A glutamate projects from a helix of bacterial ribosome-binding factor A, and tyrosine and arginine side chains of the starting nanobody converge on it. Other charged residues line the same helix, beside a nonpolar patch that extends into a neighbouring loop.

Target sequence: MSARRAERVGEALREALAELLLREVKDPRVNSVTITSVRVTNDLGTAWVRFRCFGDNAAQERCLAGLRSAQRFLRGQLLRKLDLRRTPQLVFEIDHTLPEMERLSRALRDVTPED

Starting nanobody: QVQLQESGGGLVMTGGSLRLSCAVSGRTDDTYAIAWFRQAPGKEREFVSGMNWIIGFTYSADSVKDRFTISRDKTKNTVYLQMNSLKPEDTAVYYCAARLGYKPISRYSVEAYDYWGQGTQVTVSS

Predicted structure:
């Protein structure tokens, strides 16, 4: 798969995952999640999903644990709902590029708009 | 650049079924998503159901998600809306719309879609 197509798949997966997290994940640790990026390998084997949750660093770690526990469910939903040649394994990572913004926005959540 | 042609509308009784088609032509490689919207007389155009064209992920308005199913035939570049258990409140002109690229705009909003078909009338009678 070309790098251009992998980039477009990543963009589309970000939207799909955001919808699934909003509608289907009931884990209380997964609270107000923003998916900041999805990068997909050219072979569709892996999708690296960067995210931030509302709250402090401890909340981020709890959210990461919740996302990992939901990984099989989320991948199963993607498998049923997508027509990709291969459904990638989801690898969740805390997005550390916004730690200063998280501190400044603690009283008011600053969330990237859903597409 | 992208042309959309709806078909399959008509008159149907309450509880009946209807399948709408949207033929997609032109530069289909640039298409990011296809969605159905509807507009009843005197009301604003509202989102019904959509599909991301890249990965096939579908999404529907809560009011129709149990009754309407969006699908596609990639060999014909055609998107379908299967409408079951139709109600009089489903009466509207149904539009097919295409979104060419990702935008930081809700996929439920008319503003996210760049090209529109002419519409097909669906009338549900008692």
């Amino acid at each position: 798969m070309s790098a251009r197509r992998a980039e477009r798949v990543g963009e589309a997966l970000r939207e799909a995952l955001a919808e699934l997290l909003l509608r289907e994940v009931k884990d209380p640790r997964v609270n107000s999640v923003t998916i900041t990026s999805v990068r997909v390998t050219n072979d569709l084997g892996t999708a690296w999903v960067r995210f931030r949750c509302f709250g402090d660093n401890a909340a981020q770690e709890r959210c990461l644990a919740g996302l990992r526990s939901a990984q099989r469910f989320l991948r199963g939903q993607l498998l049923r709902k997508l027509d990709l040649r291969r459904t990638p394994q989801l690898v969740f990572e805390i997005d550390h590029t916004l730690p200063e913004m998280e501190r400044l926005s603690r009283a008011l959540r600053d969330v990237t708009p859903e597409d | 650049q992208v042309q959309l042609q709806e078909s399959g509308g008509g008159l149907v009784m309450t509880g009946g079924s209807l399948r709408l088609s949207c033929a997609v032509s032109g530069r289909t490689d640039d298409t990011y998503a296809i969605a159905w919207f509807r507009q009843a007389p005197g009301k604003e155009r509202e989102f019904v159901s959509g599909m991301n064209w890249i990965i096939g992920f579908t999404y529907s308005a809560d009011s129709v998600k149990d009754r309407f199913t969006i699908s596609r035939d990639k060999t014909k570049n055609t998107v379908y809306l299967q409408m079951n258990s139709l109600k009089p409140e489903d009466t509207a002109v149904y539009y097919c719309a295409a979104r060419l690229g990702y935008k930081p705009i809700s996929r439920y909003s008319v503003e996210a879609y760049d090209y529109w078909g002419q519409g097909t009338q669906v009338t549900v009678s008692s």

That glutamate is the target's E15. Numbering runs sequentially along each chain, without an antibody numbering scheme, and substitutions are always in the binder. All structures and outcomes here come from prediction, and none is an experimental measurement. Each mutant is built on and compared with the baseline, the best design so far.

## Positions 55 and 105

I to H at position 55 with I to R at position 105 ranks far lower. In the baseline, I55 in CDR2 rests against the target's A12, L13, L82 and L84 and forms a backbone hydrogen bond with D83, while I105 in CDR3 only grazes D115. The mutant has no reliable pose. A polar ring may suit that nonpolar patch poorly, though the substitutions cannot be separated.

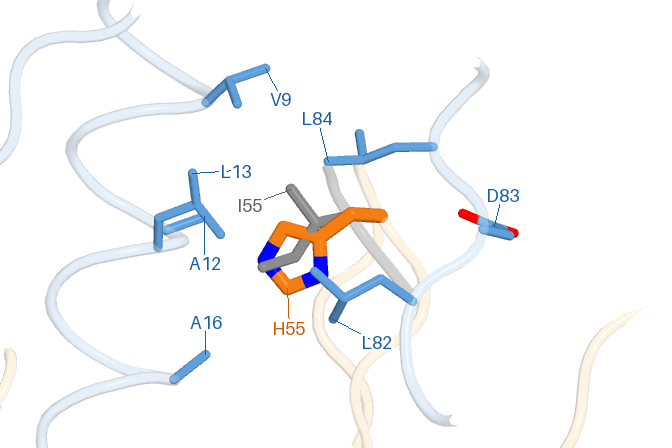
I to H at position 55, overlaid on the baseline pose near target A12, L13, L82 and L84, with the old side chain gray, the new one orange and target residues blue. Here and below, any dashes link polar atoms that lie close in one sampled model; the text goes by what most predictions agree on, which may be fewer bonds.

## Positions 56 and 108

G to A at position 56 and Y to L at position 108 leave the ranking about level. Either residue at CDR2 position 56 just brushes the target's K81 and D83, and CDR3 position 108 gives up a faint contact with E19. Binder K74 gains a salt bridge to D83, with no evident benefit.

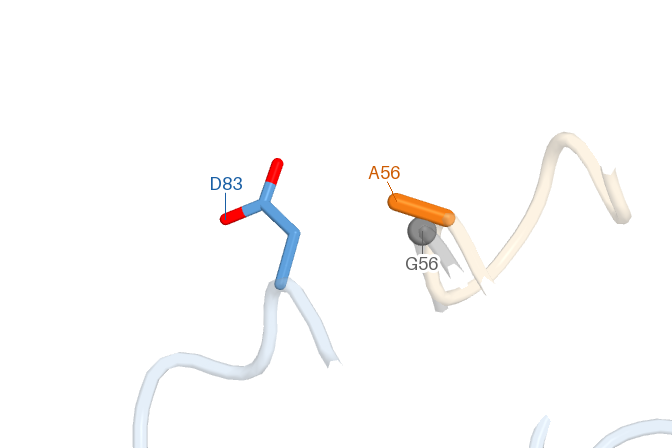
G to A at position 56, beside target D83.

## Positions 55 and 107

Combining I to T at position 55 with R to M at position 107 brings a large predicted loss. No dependable pose emerges. Threonine puts a hydroxyl where isoleucine met the target's leucines, and methionine cannot replace the salt bridge from R107 in CDR3 to target E19. Either could be responsible.

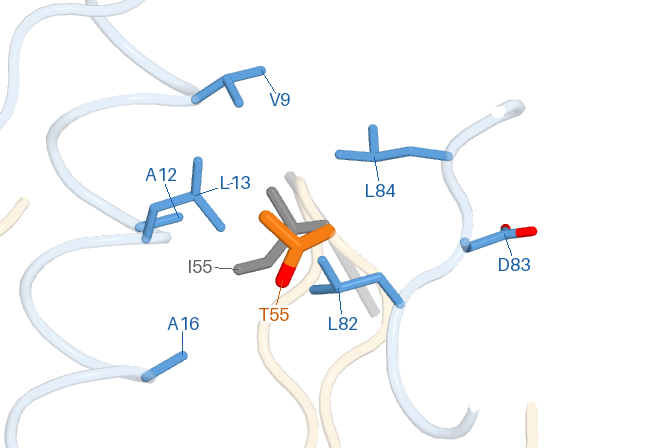
I to T at position 55, with target A12, L13, L82 and L84.

## Positions 29 and 55

With D to K at position 29 and I to M at position 55, the modelled interaction gets much weaker. The pose becomes uncertain. D29 in CDR1 had a backbone hydrogen bond to target R8, and lysine would bring a like charge nearby. Methionine is nonpolar but unbranched and flexible, so it may fit the patch less well than isoleucine.

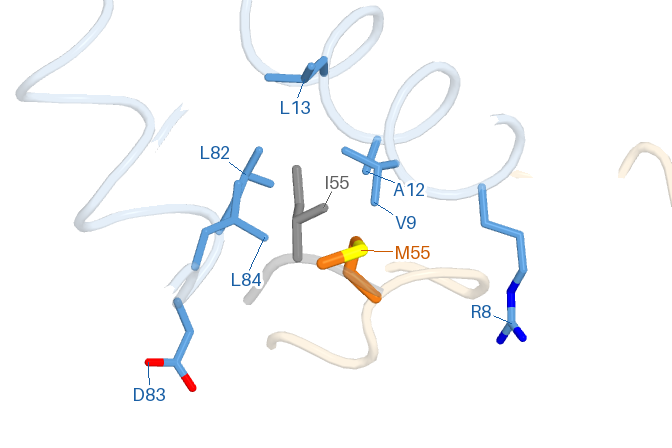
I to M at position 55, with target R8, A12, L13, L82 and L84.

## Positions 54 and 108

I to L at position 54 plus Y to R at position 108 ranks lower. In CDR2, L54 keeps isoleucine's contact with target R8 but loses V9. R108 forms a salt bridge with E19 while sitting close to the target's positive R23. Lost packing or repulsion may outweigh that bridge and the added contacts of binder Y102 with R14 and R107 with E15.

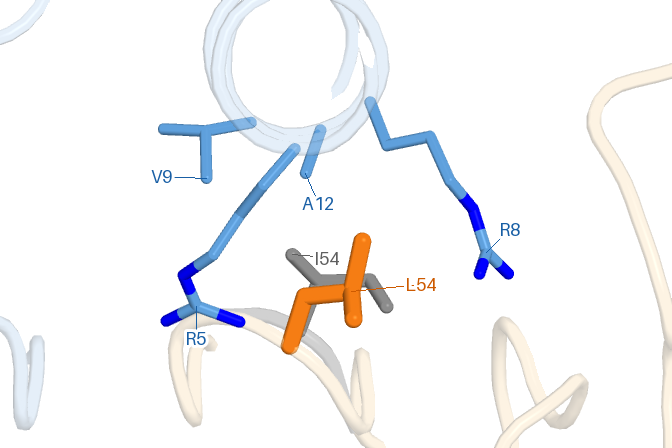
I to L at position 54, near target R5, R8, V9 and A12.

## Positions 100 and 103

L to Y at position 100 and K to R at position 103 make no appreciable predicted difference. Both are peripheral CDR3 sites. Tyrosine skims target R8 as leucine did, and position 103 loses only a marginal contact with D115.

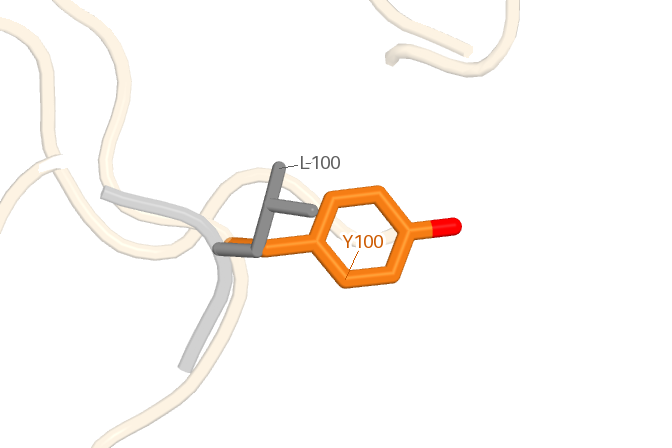
L to Y at position 100, with no target residue close enough to draw.

## Positions 57 and 102

F to Y at position 57 together with Y to Q at position 102 is expected to hurt. In CDR2, Y57 lies against the same target residues as phenylalanine: A16, E19, L20, K81 and L82. In CDR3, Q102 loses tyrosine's hydrogen bond to R14 and its packing against E15. The missing ring is a plausible cause, but a cost from the new hydroxyl at 57 cannot be excluded.

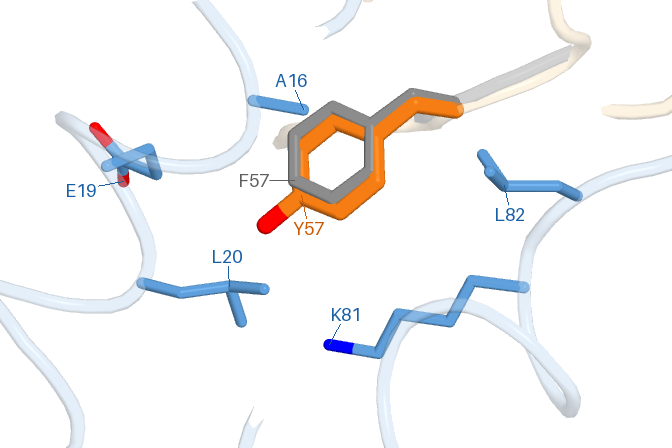
F to Y at position 57, among target A16, E19, L20, K81 and L82.

## Positions 99 and 106

R to Y at position 99 and S to Q at position 106 give a predicted loss. Neither new CDR3 residue holds a steady contact. R99's salt bridge to target E15 disappears, as does serine's slight touch on D115. Binder R107 picks up a bridge to E15, so lost charge pairing is not a sufficient explanation.

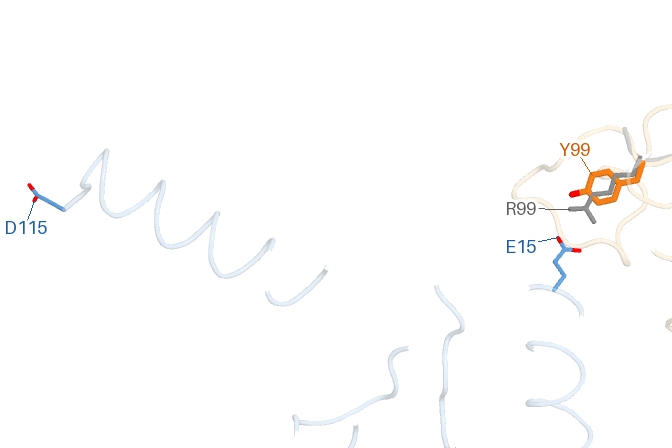
R to Y at position 99, with target E15 and D115.

## Positions 55 and 56

The mutant with I to T at position 55 and G to F at position 56 ranks far lower. It cannot be placed reliably on the target. Threonine again offers less nonpolar surface, and a bulky ring replacing glycine could distort CDR2 where its backbone meets target D83.

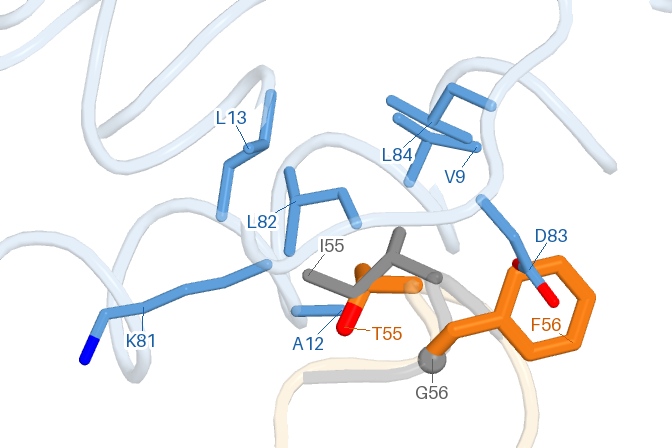
I to T at position 55 and G to F at position 56, overlaid on the baseline pose near target L13, K81, L82, D83 and L84.

## Positions 30 and 102

After D to A at position 30 and Y to F at position 102, the modelled interaction is about as strong as before. A30 in CDR1 gains a backbone hydrogen bond to target R8. F102 loses the hydrogen bond to R14 and only brushes E15. Those tyrosine contacts therefore seem dispensable here, unless the gain at 30 offsets them.

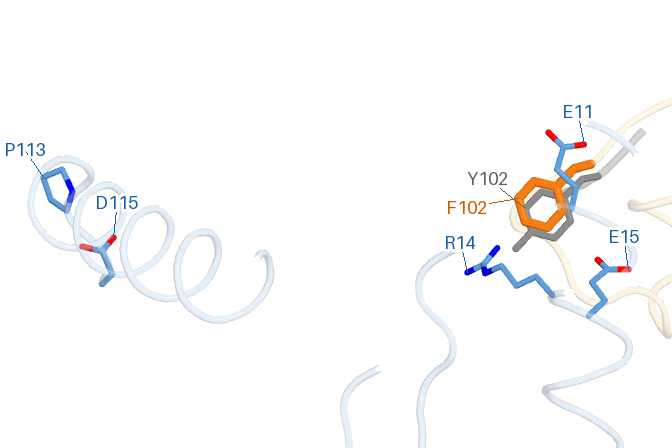
Y to F at position 102, near target E11, R14 and E15.

## Positions 52 and 100

N to D at position 52 with L to M at position 100 ranks about the same. D52 in CDR2 still grazes target A12 but no longer E15, and M100 loses a faint contact with R8. Binder Y32 drops its hydrogen bond to E15 while R107 gains packing and a salt bridge there, possibly an even trade.

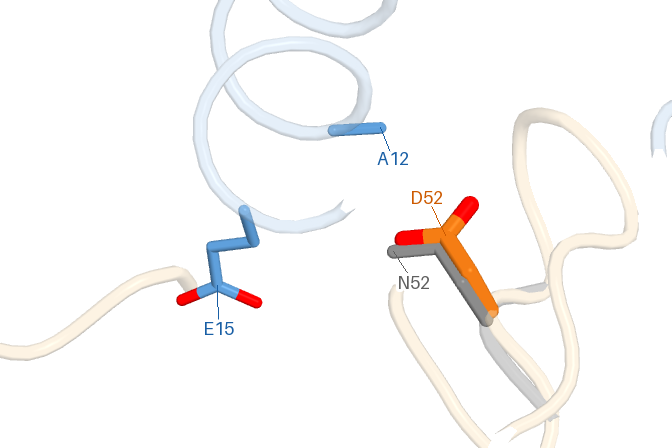
N to D at position 52, beside target A12 and E15.

## Positions 55 and 99

I to L at position 55 and R to L at position 99 are predicted to be neutral together. L55 preserves all of isoleucine's contacts, suggesting that the patch accepts a branched aliphatic side chain of this size. Binder I54 reaches target A12, and F57 shifts from E19, L20 and K81 toward A12 and E15. L99 gives up the salt bridge to E15, so that bridge appears nonessential.

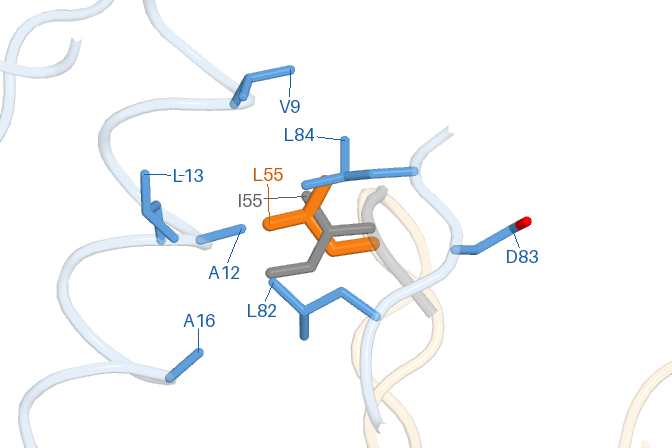
I to L at position 55, with target A12, L13, L82 and L84.

## Positions 54 and 57

I to L at position 54 with F to W at position 57 brings a large predicted gain. L54 again touches target R8 without V9. W57 keeps A16, E19 and L82, leaves L20 and K81, and adds E15. Binder G56 gains a backbone hydrogen bond to D83 and R107 a salt bridge to E15, while T31 loses its backbone bond to R8.

The broader ring may seat CDR2 better between helix and loop. L54 also appeared in a lower-ranking mutant, but neither substitution is tested alone. Both enter the baseline.

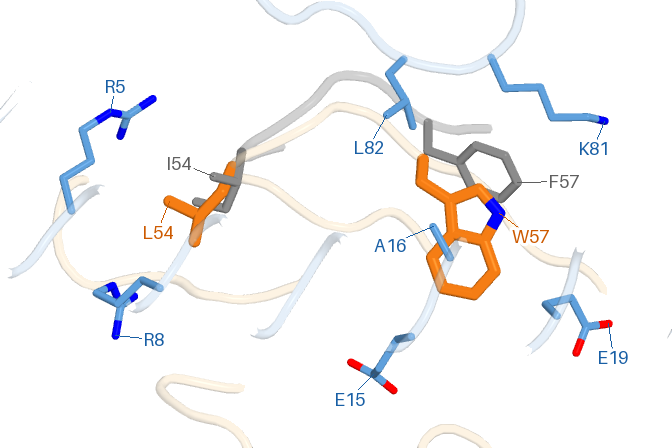
F to W at position 57 and I to L at position 54, with target R8, E15, A16, E19 and L82.

## Positions 55 and 104

I to K at position 55 plus P to L at position 104 makes the modelled interaction much weaker. No trustworthy pose remains. Lysine would put a charge among the target's leucines, which is usually costly. P104 only grazed target L108, but replacing it could alter the shape of CDR3.

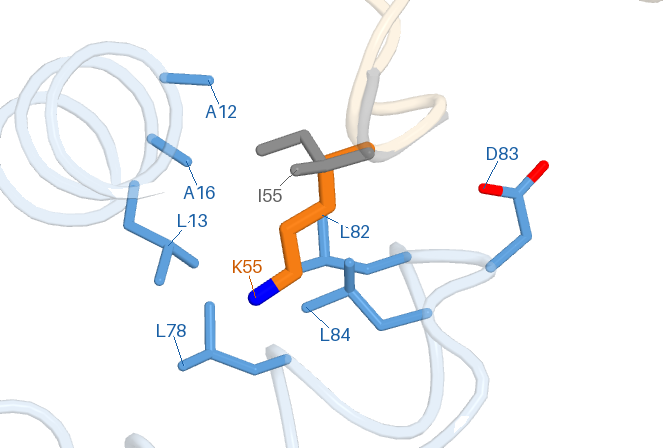
I to K at position 55, overlaid on the baseline pose near target L13, L78, L82 and L84.

## Positions 31 and 101

T to L at position 31 and G to E at position 101 are expected to help. L31 in CDR1 only brushes target R8, as threonine did, and CDR3 position 101 has no steady contact before or after. The contacts do not explain the gain. Both substitutions are carried forward.

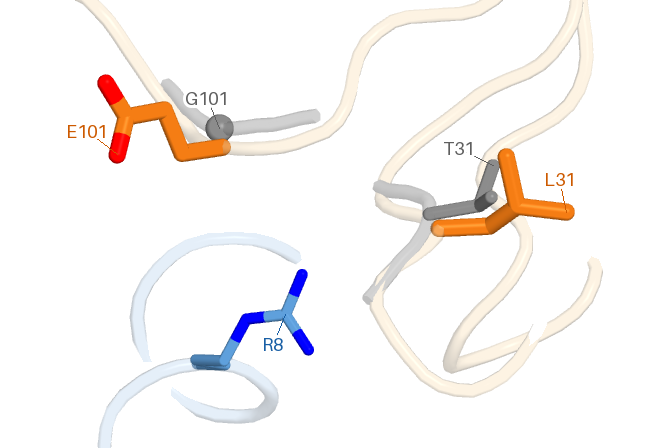
T to L at position 31 and G to E at position 101, with target R8.

## Positions 32 and 107

Y to R at position 32 with R to N at position 107 ranks far lower. In the baseline, Y32 in CDR1 packs against target A12 and hydrogen-bonds to its backbone and to E15, while R107 bridges E15 and E19. The mutant has no settled pose, perhaps because it lacks both the ring and the charge at those positions.

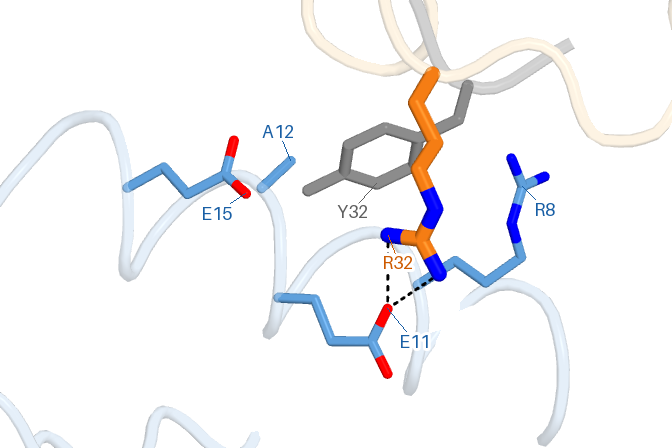
Y to R at position 32, near target R8, E11, A12 and E15.

## Positions 32 and 107 again

Y to H at position 32 and R to A at position 107 produce a large predicted loss. H32 hydrogen-bonds to and packs against target E15 but loses A12, and A107 forms no salt bridges. Binder G56 loses its bond to D83. W57 trades packing on E15 and E19 for L20 and a hydrogen bond to E19, and D29 gains a backbone bond to R8. These new contacts apparently fail to compensate, though the blame cannot be divided between the substitutions.

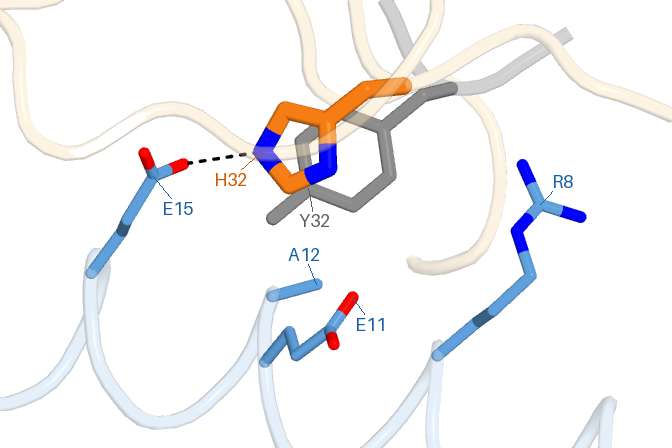
Y to H at position 32, near target R8, E11, A12 and E15.

## The best design and what the target favors

The best design carries L31, L54, W57 and E101. It ranks far higher than the start, and its predicted interface is confident.

Final sequence: QVQLQESGGGLVMTGGSLRLSCAVSGRTDDLYAIAWFRQAPGKEREFVSGMNWLIGWTYSADSVKDRFTISRDKTKNTVYLQMNSLKPEDTAVYYCAARLEYKPISRYSVEAYDYWGQGTQVTVSS

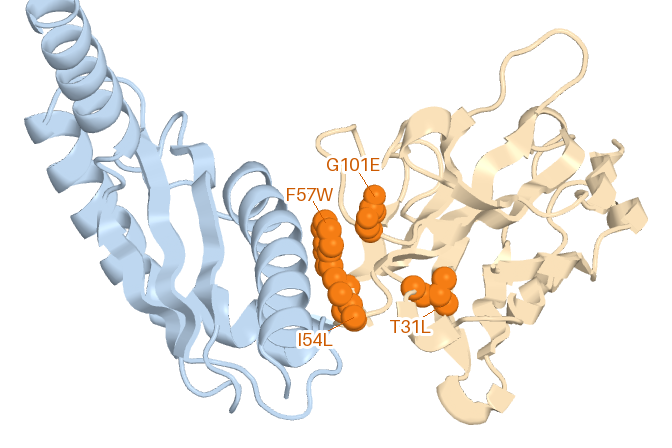
The final complex, with the target pale blue, the binder pale orange and side chains that differ from the start as orange spheres.

The predictions favor a CDR2 with isoleucine or leucine at 55, set against target A12, L13, L82 and L84, and backbone hydrogen bonds from 55 and 56 to D83. They favor a large aromatic at 57 across E15, A16, E19 and L82, with tryptophan ranking highest when accompanied by L54.

Along the helix, they favor keeping binder Y32 against A12 and E15, and R107 paired with E15 and E19. Binder Y102 also lies against E11 and E15, though phenylalanine is tolerated in one pairing. Around the edge, binder D30, D62 and R72 complement target R4, R23 and D83. Binder positions 100 and 103 appear permissive.

The predictions argue against polar, charged or unbranched side chains at 55, against removing the arginine at 107 and, more tentatively, against adding positive charge near target R23. Every mutant changes two positions, so these preferences are inferred from patterns across pairs.